Minibinder variants against a PilZ domain protein

A loop tyrosine, offering both an aromatic ring and a hydroxyl group, marks the site on this target, a PilZ domain-containing protein from Desulfovibrionaceae. Every structure and every verdict on binding here comes from computation, not experiment.

Target sequence: MALLEYRNCPRCGHSTWQEFTPLADADSSYWRCRDCGDRRAAKRVRIEETALLHRGRLQTATSCADVLIRDLSRDGARLCLDEDMPVALAVDQTVAFNPQLQPFGELAQYIPSVVRWIKGQEFGLLFTRPLAISSGDIRRIVKN

Starting binder sequence: SDEERQEEDDQILLHMIEAARHMMQHVQSGEAKISEKEREFSKEQFAEMKEFAKKSKDPLLKEMWSALEEQYNEFMAQ

This is the structural model for those sequences.
């Protein structure tokens, strides 16, 4: 089963479905445009450590939104709502958070989470299970 | 294992839901037009998502699917 995103194709420019095909060899995984057939390697994401440049995705029961990542650990994340978001959050709400910090692996998947606190535009998530990736690997991924 | 497979399927569903929400927002905002080909593809994708949602035990995903299905039906009726 391929994963899907609806976005502009970098080759044909058309806003349409992009399909991700994961392969056992992660370097062989690729995106394909449904309109023009363009294939793009799933590039390894390298992220400079600056809170203003790191965006993840948040999904609630009814909404999705970009969130800024302020802090990330094996157990949780401190996030900031990006601009005037239509997403309403409540303490103890269950959400799914994708850090978007890797091309594949745990930090490229939606992590089941609970909202633990809200303070202005910032909020904290507790992951329902600690990440398997080590704190050292998280630090390495964020620094790179 | 069956549990690892289900977790992978749940991830596929989560990504599909996000893509569908984004597509509908883009079309409704006027930033994109949906072609007949894309309209037919969306129907196929929603049928597939329904099958994933049936198998999932995750209460959040069940709630997300219910909300998405309602939004999609309204989207397609216009």
């Amino acid at each position: 089963m391929a994963l899907l995103e609806y976005r502009n194709c970098p080759r044909c420019g058309h806003s349409t479905w992009q399909e991700f095909t994961p392969l056992a060899d992660a370097d062989s995984s690729y995106w394909r445009c449904r309109d023009c057939g363009d294939r793009r390697a799933a590039k390894r994401v390298r992220i400079e450590e600056t809170a203003l440049l790191h965006r993840g995705r948040l999904q609630t029961a009814t909404s999705c939104a970009d969130v800024l990542i302020r802090d990330l650990s094996r157990d949780g994340a401190r996030l900031c709502l990006d601009e005037d978001m239509p997403v309403a959050l409540a303490v103890d709400q269950t959400v799914a958070f994708n850090p978007q910090l890797q091309p594949f692996g745990e930090l490229a998947q939606y992590i089941p989470s609970v909202v633990r606190w809200i303070k202005g535009q910032e909020f904290g998530l507790l992951f329902t299970r600690p990440l398997a990736i080590s704190s050292g690997d998280i630090r390495r991924i964020v620094k790179n | 294992s069956d549990e690892e497979r289900q977790e992978e399927d749940d991830q596929i569903l989560l990504h599909m839901i996000e893509a569908a929400r984004h597509m509908m927002q883009h079309v409704q905002s006027g930033e994109a037009k949906i072609s007949e080909k894309e309209r037919e593809f969306s129907k196929e994708q929603f049928a597939e998502m329904k099958e994933f949602a049936k198998k999932s035990k995750d209460p959040l995903l069940k709630e997300m699917w219910s909300a998405l299905e309602e939004q999609y039906n309204e989207f397609m009726a216009q």

The binder has 78 residues in three helices. On helix 1, Gln11, Leu14 and His15 gather around that tyrosine, target Tyr110, while Glu7 and Glu18 form salt bridges with target Arg129 and Arg57, respectively. Binder Arg21 hydrogen-bonds to target Gln59 and to the backbone of Thr60, Ala61 and Ser63. Helix 3 rests against the same target loop through Leu60, Glu63, Met64 and Ala67. Each mutant is made from, and compared with, the best design so far, called the incumbent. Edits always refer to the binder.

Mutant 1. The pair p.His22Arg and p.Glu38Tyr is computed to be strongly favorable. His22, on helix 1, has no stable partner, whereas the longer arginine lies against target Arg57 and Cys64 and forms a salt bridge with Asp66, which may offset the nearby positive charge of Arg57. Position 38, on helix 2, makes no lasting contact either way. Arg22 is the likelier cause, though it is not tested alone. Both edits carry forward.

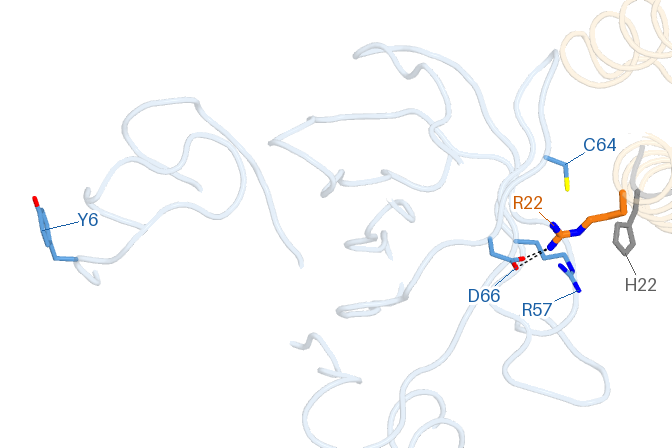
The p.His22Arg edit near target Arg57, Cys64 and Asp66, with the old side chain gray, the new one orange and target residues blue. In every panel, a dashed line is a polar contact in that particular model; only those that persist from model to model count as bonds in the text.

Mutant 2. Together, p.His15Phe, p.Ile17Lys, p.Glu18Asp and p.Arg21Asp are computed to be strongly unfavorable, and no reliable bound arrangement emerges. All four lie on helix 1. Losing Arg21 is a plausible cause, since a short, acidic aspartate cannot donate its hydrogen bonds to the target loop, but residues facing target Tyr110, Gln59 and Arg57 change too.

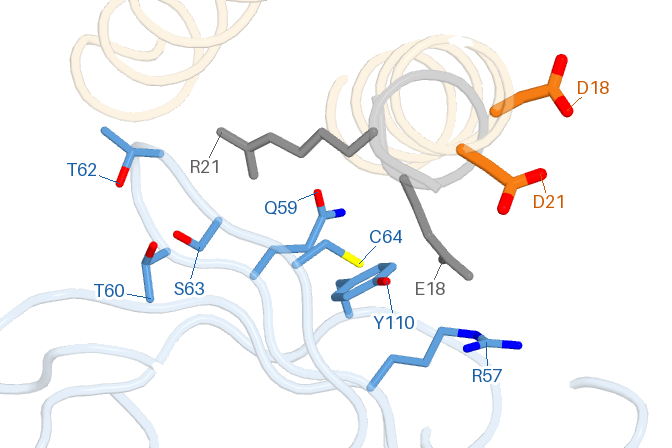
Edits p.Arg21Asp and p.Glu18Asp, overlaid on the incumbent's pose, with target Arg57, Gln59, Thr60 and Ser63.

Mutant 3. The set p.Glu8Arg, p.His15Gln, p.Glu18Gly and p.Gln45Lys is computed to be roughly neutral, so the incumbent stays. Gln15 keeps the contact with target Tyr110, and positions 8 and 45 stay clear of the interface. Gly18 trades the glutamate's bonds to target Arg57 and Tyr110 for a backbone hydrogen bond to Gln59, suggesting that this salt bridge is dispensable.

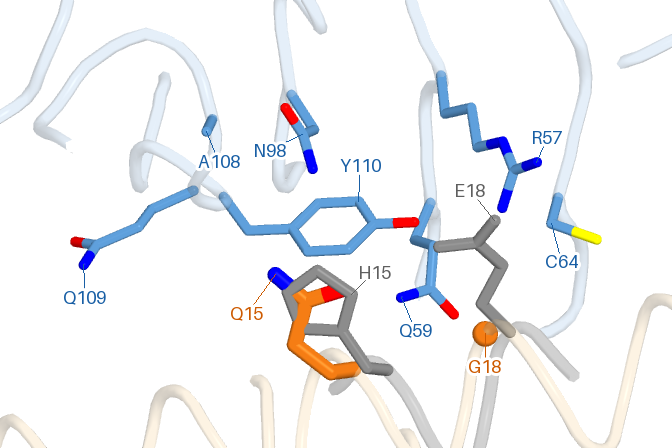
Edits p.Glu18Gly and p.His15Gln beside target Arg57, Gln59 and Tyr110.

Mutant 4. On its own, p.Met16Asn is computed to be strongly unfavorable. Met16, on helix 1, has no persistent target contact. Asparagine hydrogen-bonds to the backbone of target Ala2 and Leu4, while neighboring binder residues meet target Met1 and Leu3. These added contacts do not explain the result.

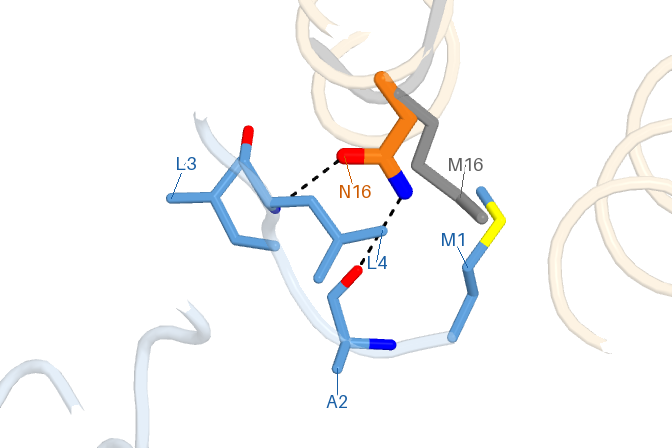
Edit p.Met16Asn with target Met1 through Leu4, the earlier binder laid onto the mutant's pose.

Mutant 5. The single edit p.Glu63Met is computed to be unfavorable. Either side chain at this helix 3 position touches target Ala61, but the mutant loses the salt bridge from binder Arg22 to target Asp66. The cost may be indirect, or may reflect a preference for a charged glutamate over a hydrophobic side chain here.

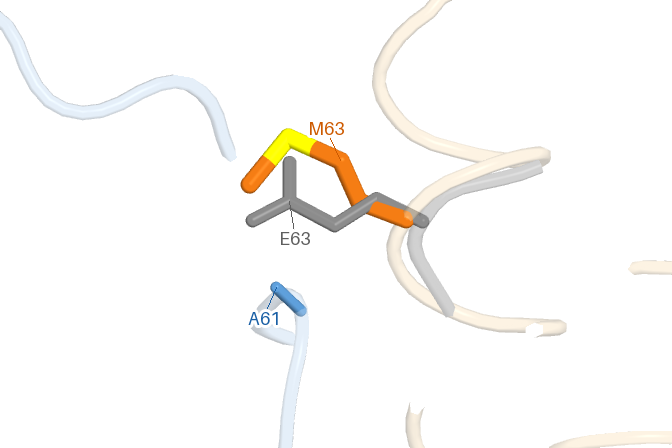
Edit p.Glu63Met next to target Ala61.

Mutant 6. Combining p.His15Ser with p.Glu18Leu is computed to be highly unfavorable, leaving the binder without a dependable placement. Serine is probably too small to replace histidine against target Tyr110, and leucine puts a nonpolar group where glutamate bonds to target Arg57 and Tyr110. Since mutant 3 tolerates losing those bonds, their absence alone is an unlikely explanation.

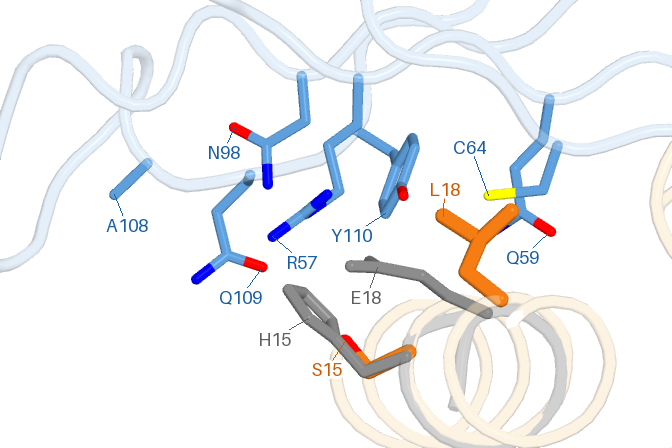
Edits p.Glu18Leu and p.His15Ser, overlaid on the incumbent's pose, with target Arg57, Gln59 and Tyr110.

Mutant 7. The combination of p.Leu14Met, p.Met16Asn, p.Glu18Gly and p.Lys33Phe is computed to be favorable and becomes the incumbent. The binder shifts on the target. Met14 reaches target Ala96 as well as Tyr110, the Gly18 backbone bonds to target Gln59, and Asn16 bonds to the backbone of target Ala2 and Leu4. Phe33, in a loop, only grazes target Tyr6. Binder Ile12, Leu13 and His15 pick up the target's N-terminal segment, while the salt bridges to target Arg57, Asp66 and Arg129 disappear. Asn16 is costly alone, so context matters: glycine may let the helix settle into a position that suits it.

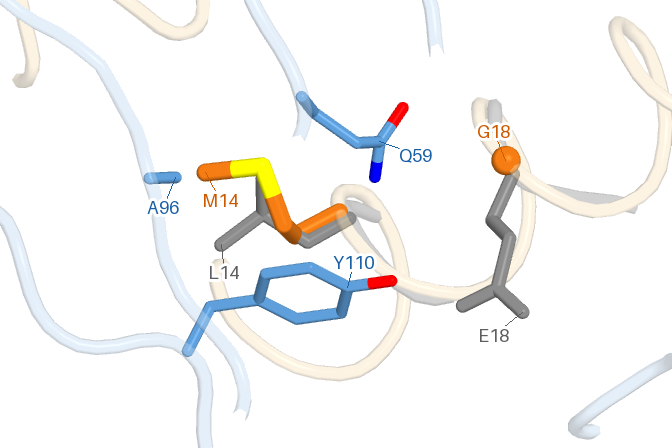
Edits p.Leu14Met and p.Glu18Gly with target Gln59, Ala96 and Tyr110, the earlier binder laid onto the mutant's pose.

Mutant 8. With p.Gln11Tyr and p.Asn16Trp, the change is computed to be strongly unfavorable. Tyr11 touches target Leu3 and Gln109 but gives up the glutamine's packing against Tyr110 and its hydrogen bond to that residue's backbone. Trp16 covers target Met1 and Leu4 and keeps only the bond to Ala2. Aromatic bulk seems a poor substitute for these amides.

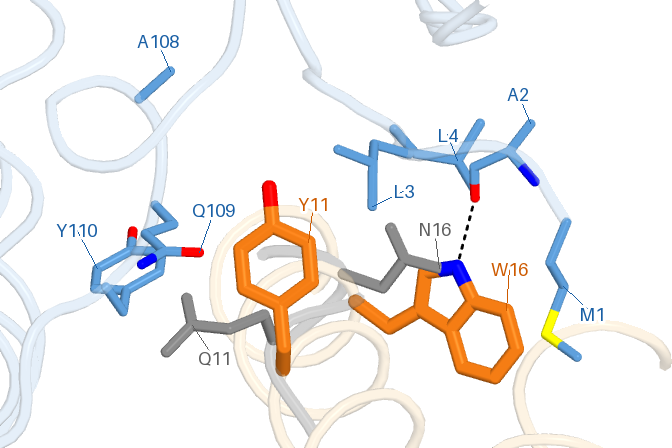
Edits p.Asn16Trp and p.Gln11Tyr among target Met1 through Leu4, Gln109 and Tyr110.

Mutant 9. By itself, p.Gln11Phe is computed to be strongly unfavorable. Like tyrosine, phenylalanine lies against target Leu3 and Gln109 and cannot keep the bond to the Tyr110 backbone. Binder His15 also leaves Tyr110, bonding instead to target Leu4 and Glu5. This isolates position 11 and suggests that its amide anchors helix 1 to the tyrosine loop.

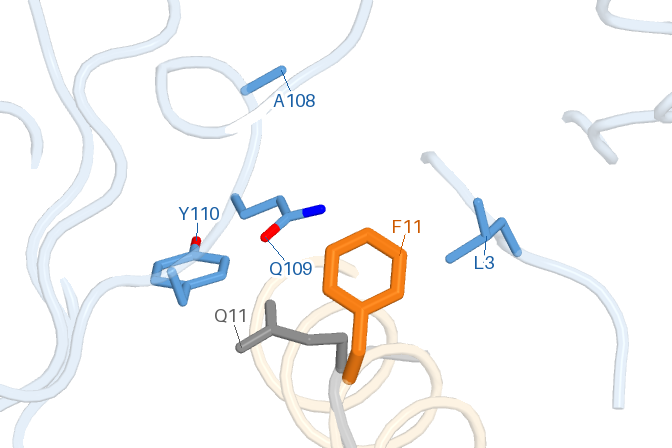
Edit p.Gln11Phe with target Leu3, Gln109 and Tyr110.

Mutant 10. The edit p.Asn16Ile is computed to be unfavorable. Isoleucine has no side-chain group to bond with the backbone of target Ala2 and Leu4, and it makes no stable contact. Binder Leu13 and His15 lose target Met1 and Leu3, and Arg22 loses a salt bridge that the incumbent makes with target Glu5. In this pose, Asn16 appears to hold the N-terminal segment in place.

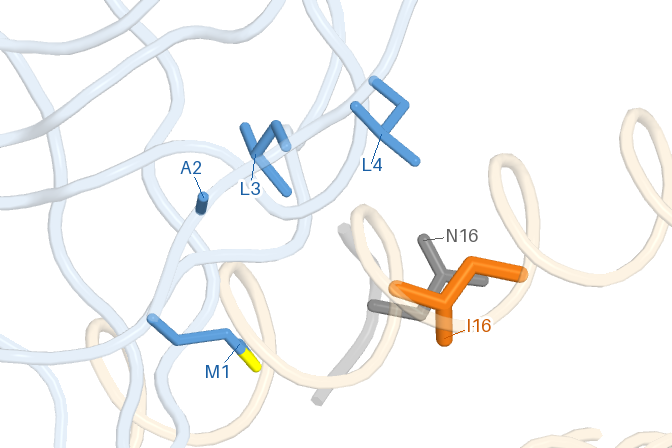
Edit p.Asn16Ile beside target Met1 through Leu4.

Mutant 11. Jointly, p.Met14Phe and p.Met64Ile are computed to be unfavorable. Phe14 keeps the methionine's partners, while Ile64, on helix 3, exchanges target Gln59 for Thr60 and retains Ala61. Binder Gly18 loses its hydrogen bond to Gln59. Stiffer side chains may fit less well than flexible methionines, though neither edit can be singled out.

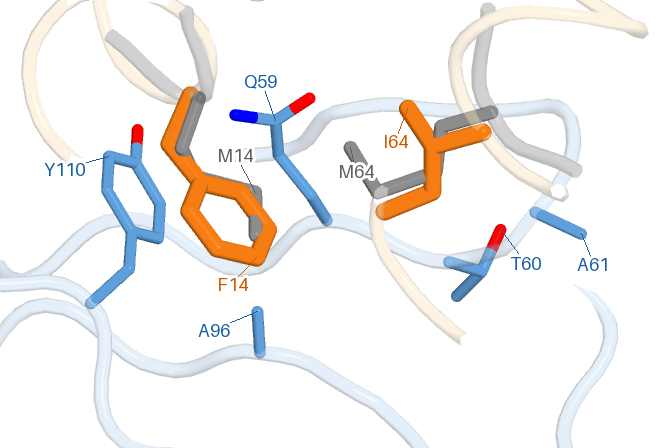
Edits p.Met14Phe and p.Met64Ile with target Gln59, Ala61, Ala96 and Tyr110.

Mutant 12. The reversion p.Tyr38Glu is computed to be favorable and carries forward. In the incumbent, Tyr38 rests on target Thr16, Trp17 and Asp35 and hydrogen-bonds to Asp35. Glutamate gives all this up and brings a like charge near Asp35, so the contacts do not account for the gain.

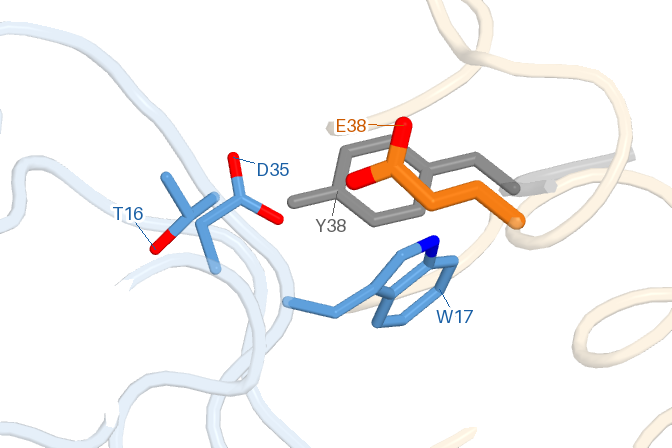
Edit p.Tyr38Glu near target Thr16, Trp17 and Asp35.

Mutant 13. The group p.Leu13Arg, p.Asn16Val, p.Glu48Ile and p.Met64Ser is computed to be highly unfavorable, with no trustworthy model of the complex. In the incumbent, Leu13 and Glu48 hold target Met1, Asn16 bonds to the adjoining backbone, and Met64 covers target Gln59 and Ala61. The edits probably weaken two parts of the interface at once.

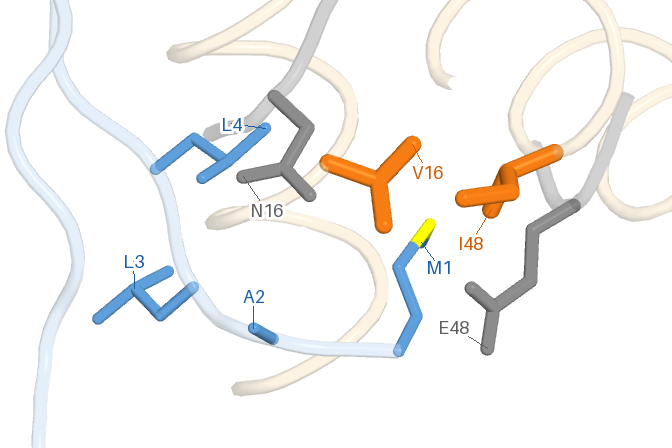
Edits p.Asn16Val and p.Glu48Ile, overlaid on the incumbent's pose, with target Met1 through Leu4.

Mutant 14. Taken together, p.Glu7Asp, p.Ala19Ile, p.Glu48Asn and p.Glu63Lys are computed to be strongly unfavorable, and the binder's position becomes uncertain. Ala19, on helix 1, sits against target Glu5 and Trp17, where a branched isoleucine may not fit. Shortening Glu48 beside target Met1, or reversing the charge of Glu63 beside target Ala61, could also contribute.

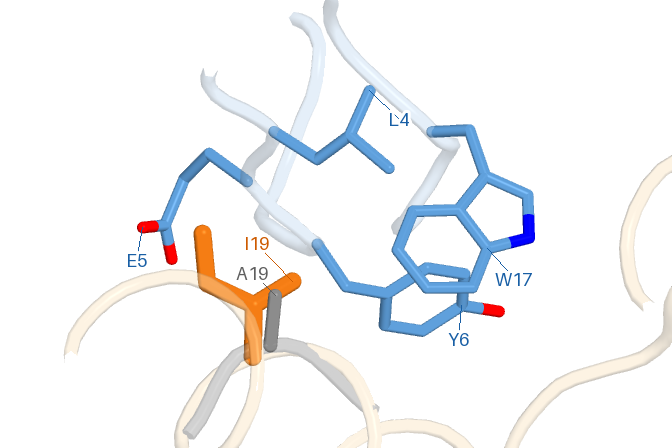
Edit p.Ala19Ile, overlaid on the incumbent's pose, with target Glu5 and Trp17.

Mutant 15. Introducing p.Ile12Leu, p.Gly18Ser, p.Ala19Phe and p.Phe41Thr is computed to be strongly unfavorable. The binder moves, and Ser18 gains hydrogen bonds to target Arg57 and Tyr110. The other edited positions all disengage: 12 from target Met1, 19 from Glu5 and Trp17, and 41, on helix 2, from Leu4, Trp17 and Arg34. The new polar bonds apparently cannot repay the lost packing.

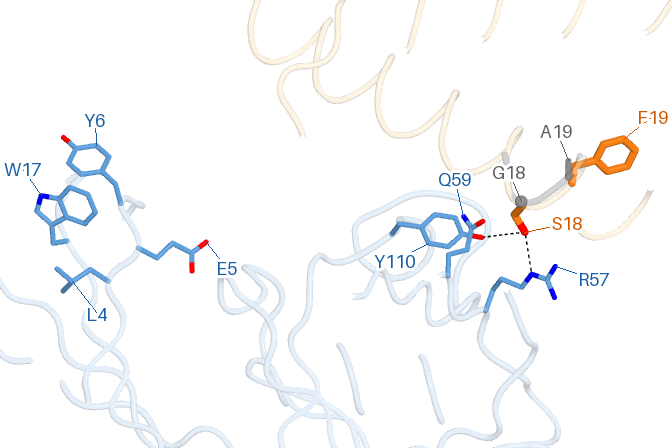
Edits p.Ala19Phe and p.Gly18Ser with target Glu5, Trp17, Arg57 and Tyr110.

Mutant 16. The edit p.Phe52Tyr is computed to be about neutral and is not kept. Either ring on helix 2 lies against target Met1, and tyrosine adds a hydrogen bond to its backbone. That bond may merely replace one to water, or be offset by binder His26 losing its packing against target Tyr6.

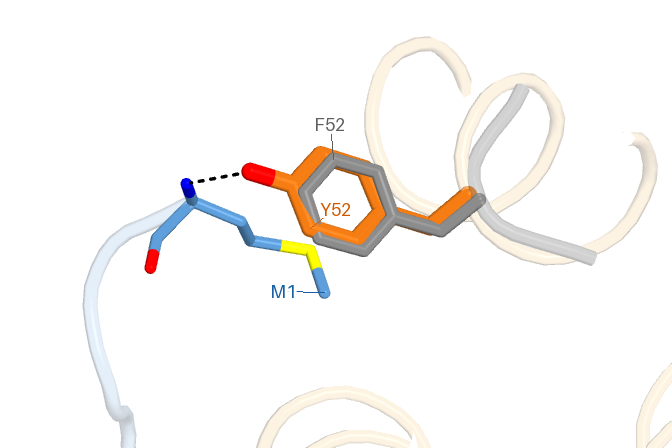
Edit p.Phe52Tyr beside target Met1.

Mutant 17. As a set, p.Glu7Asp, p.Gly18Arg, p.Ala19Val and p.Glu63Lys are computed to be highly unfavorable, yielding no credible docked structure. Binder Gly18 approaches target Gln59, and Ala19 meets target Glu5 and Trp17, so larger side chains could push helix 1 away. As in mutant 14, the charge reversal at position 63 clouds that reading.

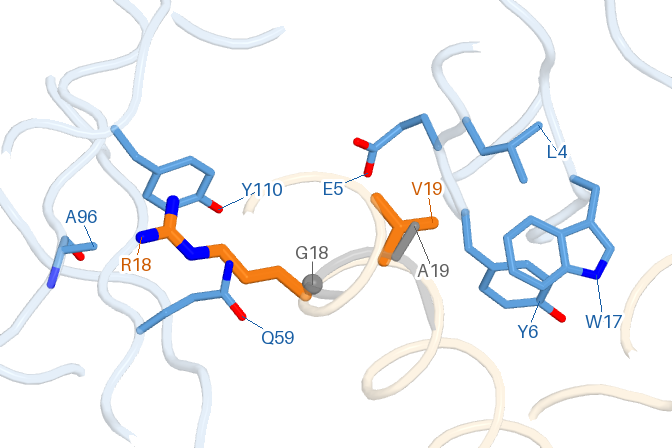
Edits p.Ala19Val and p.Gly18Arg, overlaid on the incumbent's pose, with target Glu5, Trp17 and Gln59.

Mutant 18. Pairing p.Gln11Lys with p.Ala19His is computed to be strongly unfavorable, and the complex cannot be modelled with confidence. Lysine removes the amide that bonds to the backbone of target Tyr110, while histidine probably crowds target Glu5 and Trp17. Either could suffice.

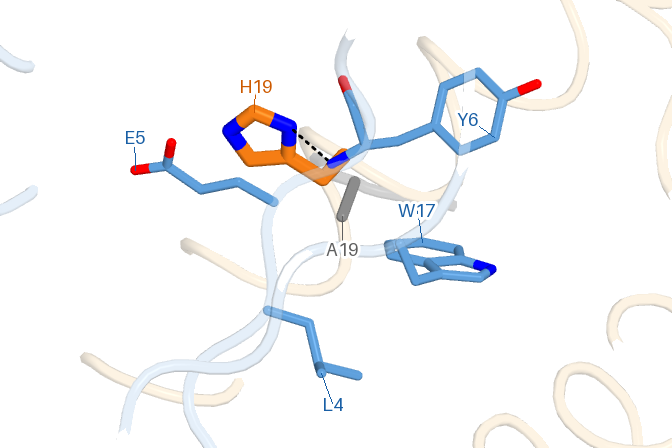
Edit p.Ala19His near target Leu4, Glu5, Tyr6 and Trp17.

Mutant 19. The edits p.Gln45Ser and p.Glu63Tyr are computed to be strongly unfavorable. On helix 2, Gln45 lies against target Leu4, which the shorter serine scarcely reaches. Tyr63 still touches target Ala61. Weaker packing and the loss of the acidic side chain may both matter, but these modest contact changes do not explain so large a drop.

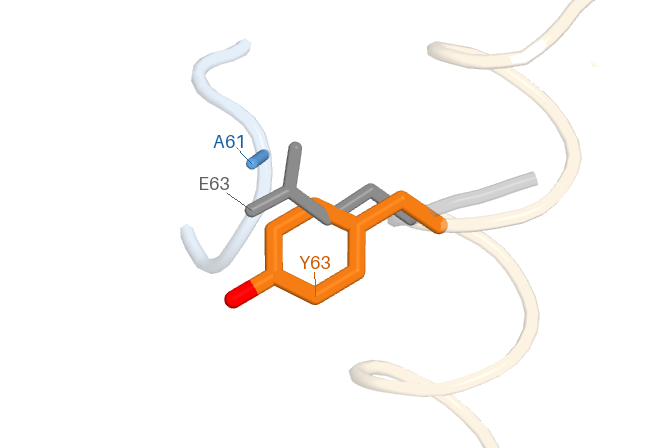
Edit p.Glu63Tyr next to target Ala61.

The best design overall is mutant 12, which differs from the start by p.Leu14Met, p.Met16Asn, p.Glu18Gly, p.His22Arg and p.Lys33Phe. Relative to the start it is computed to be strongly favorable, and its interface is predicted with confidence.

Final binder sequence: SDEERQEEDDQILMHNIGAARRMMQHVQSGEAFISEKEREFSKEQFAEMKEFAKKSKDPLLKEMWSALEEQYNEFMAQ

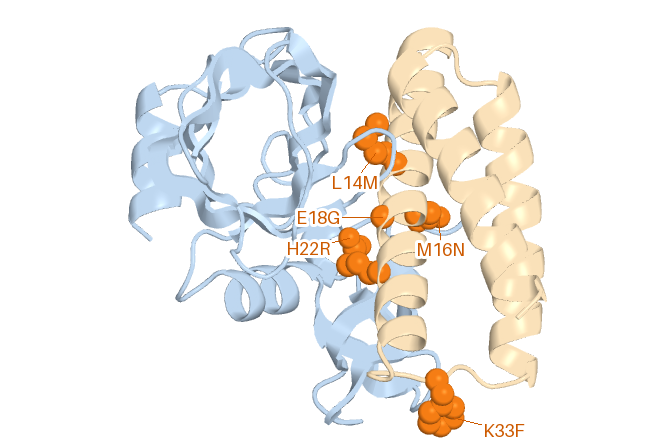
The whole final complex, with the target pale blue, the binder pale orange and side chains that differ from the start as orange spheres.

The predictions favor a binder whose first helix carries most of the interface, with polar side chains that bond to the target's backbone. Gln11 does this at target Tyr110 and has the clearest support. Arg21 does it along the target loop from Thr60 to Ser63, although it is never edited alone. Asn16 does it at target Ala2 and Leu4, but is favored only in the background containing Met14, Gly18 and Phe33.

The predictions also favor small residues where that helix runs close to the target, Gly18 at Gln59 and Ala19 at Glu5 and Trp17, though this evidence comes from combined edits. Around them, the preferred design places Met14 and His15 against target Tyr110 and gives Arg22 an acidic partner, target Glu5. Helix 2 supplies Phe41 and Gln45 against target Leu4, with Glu48 and an aromatic residue at 52 against target Met1. Helix 3 covers target Ala61 with Leu60, Glu63 and a flexible Met64.

The models argue against aromatic rings at binder position 11, hydrophobic replacements for Asn16 in the final pose, bulk at 18 or 19, and replacing Glu63. Extra contacts alone are a poor guide: a mutant can gain them and be predicted to bind less well, or shed them, as at position 38, and be predicted to bind better.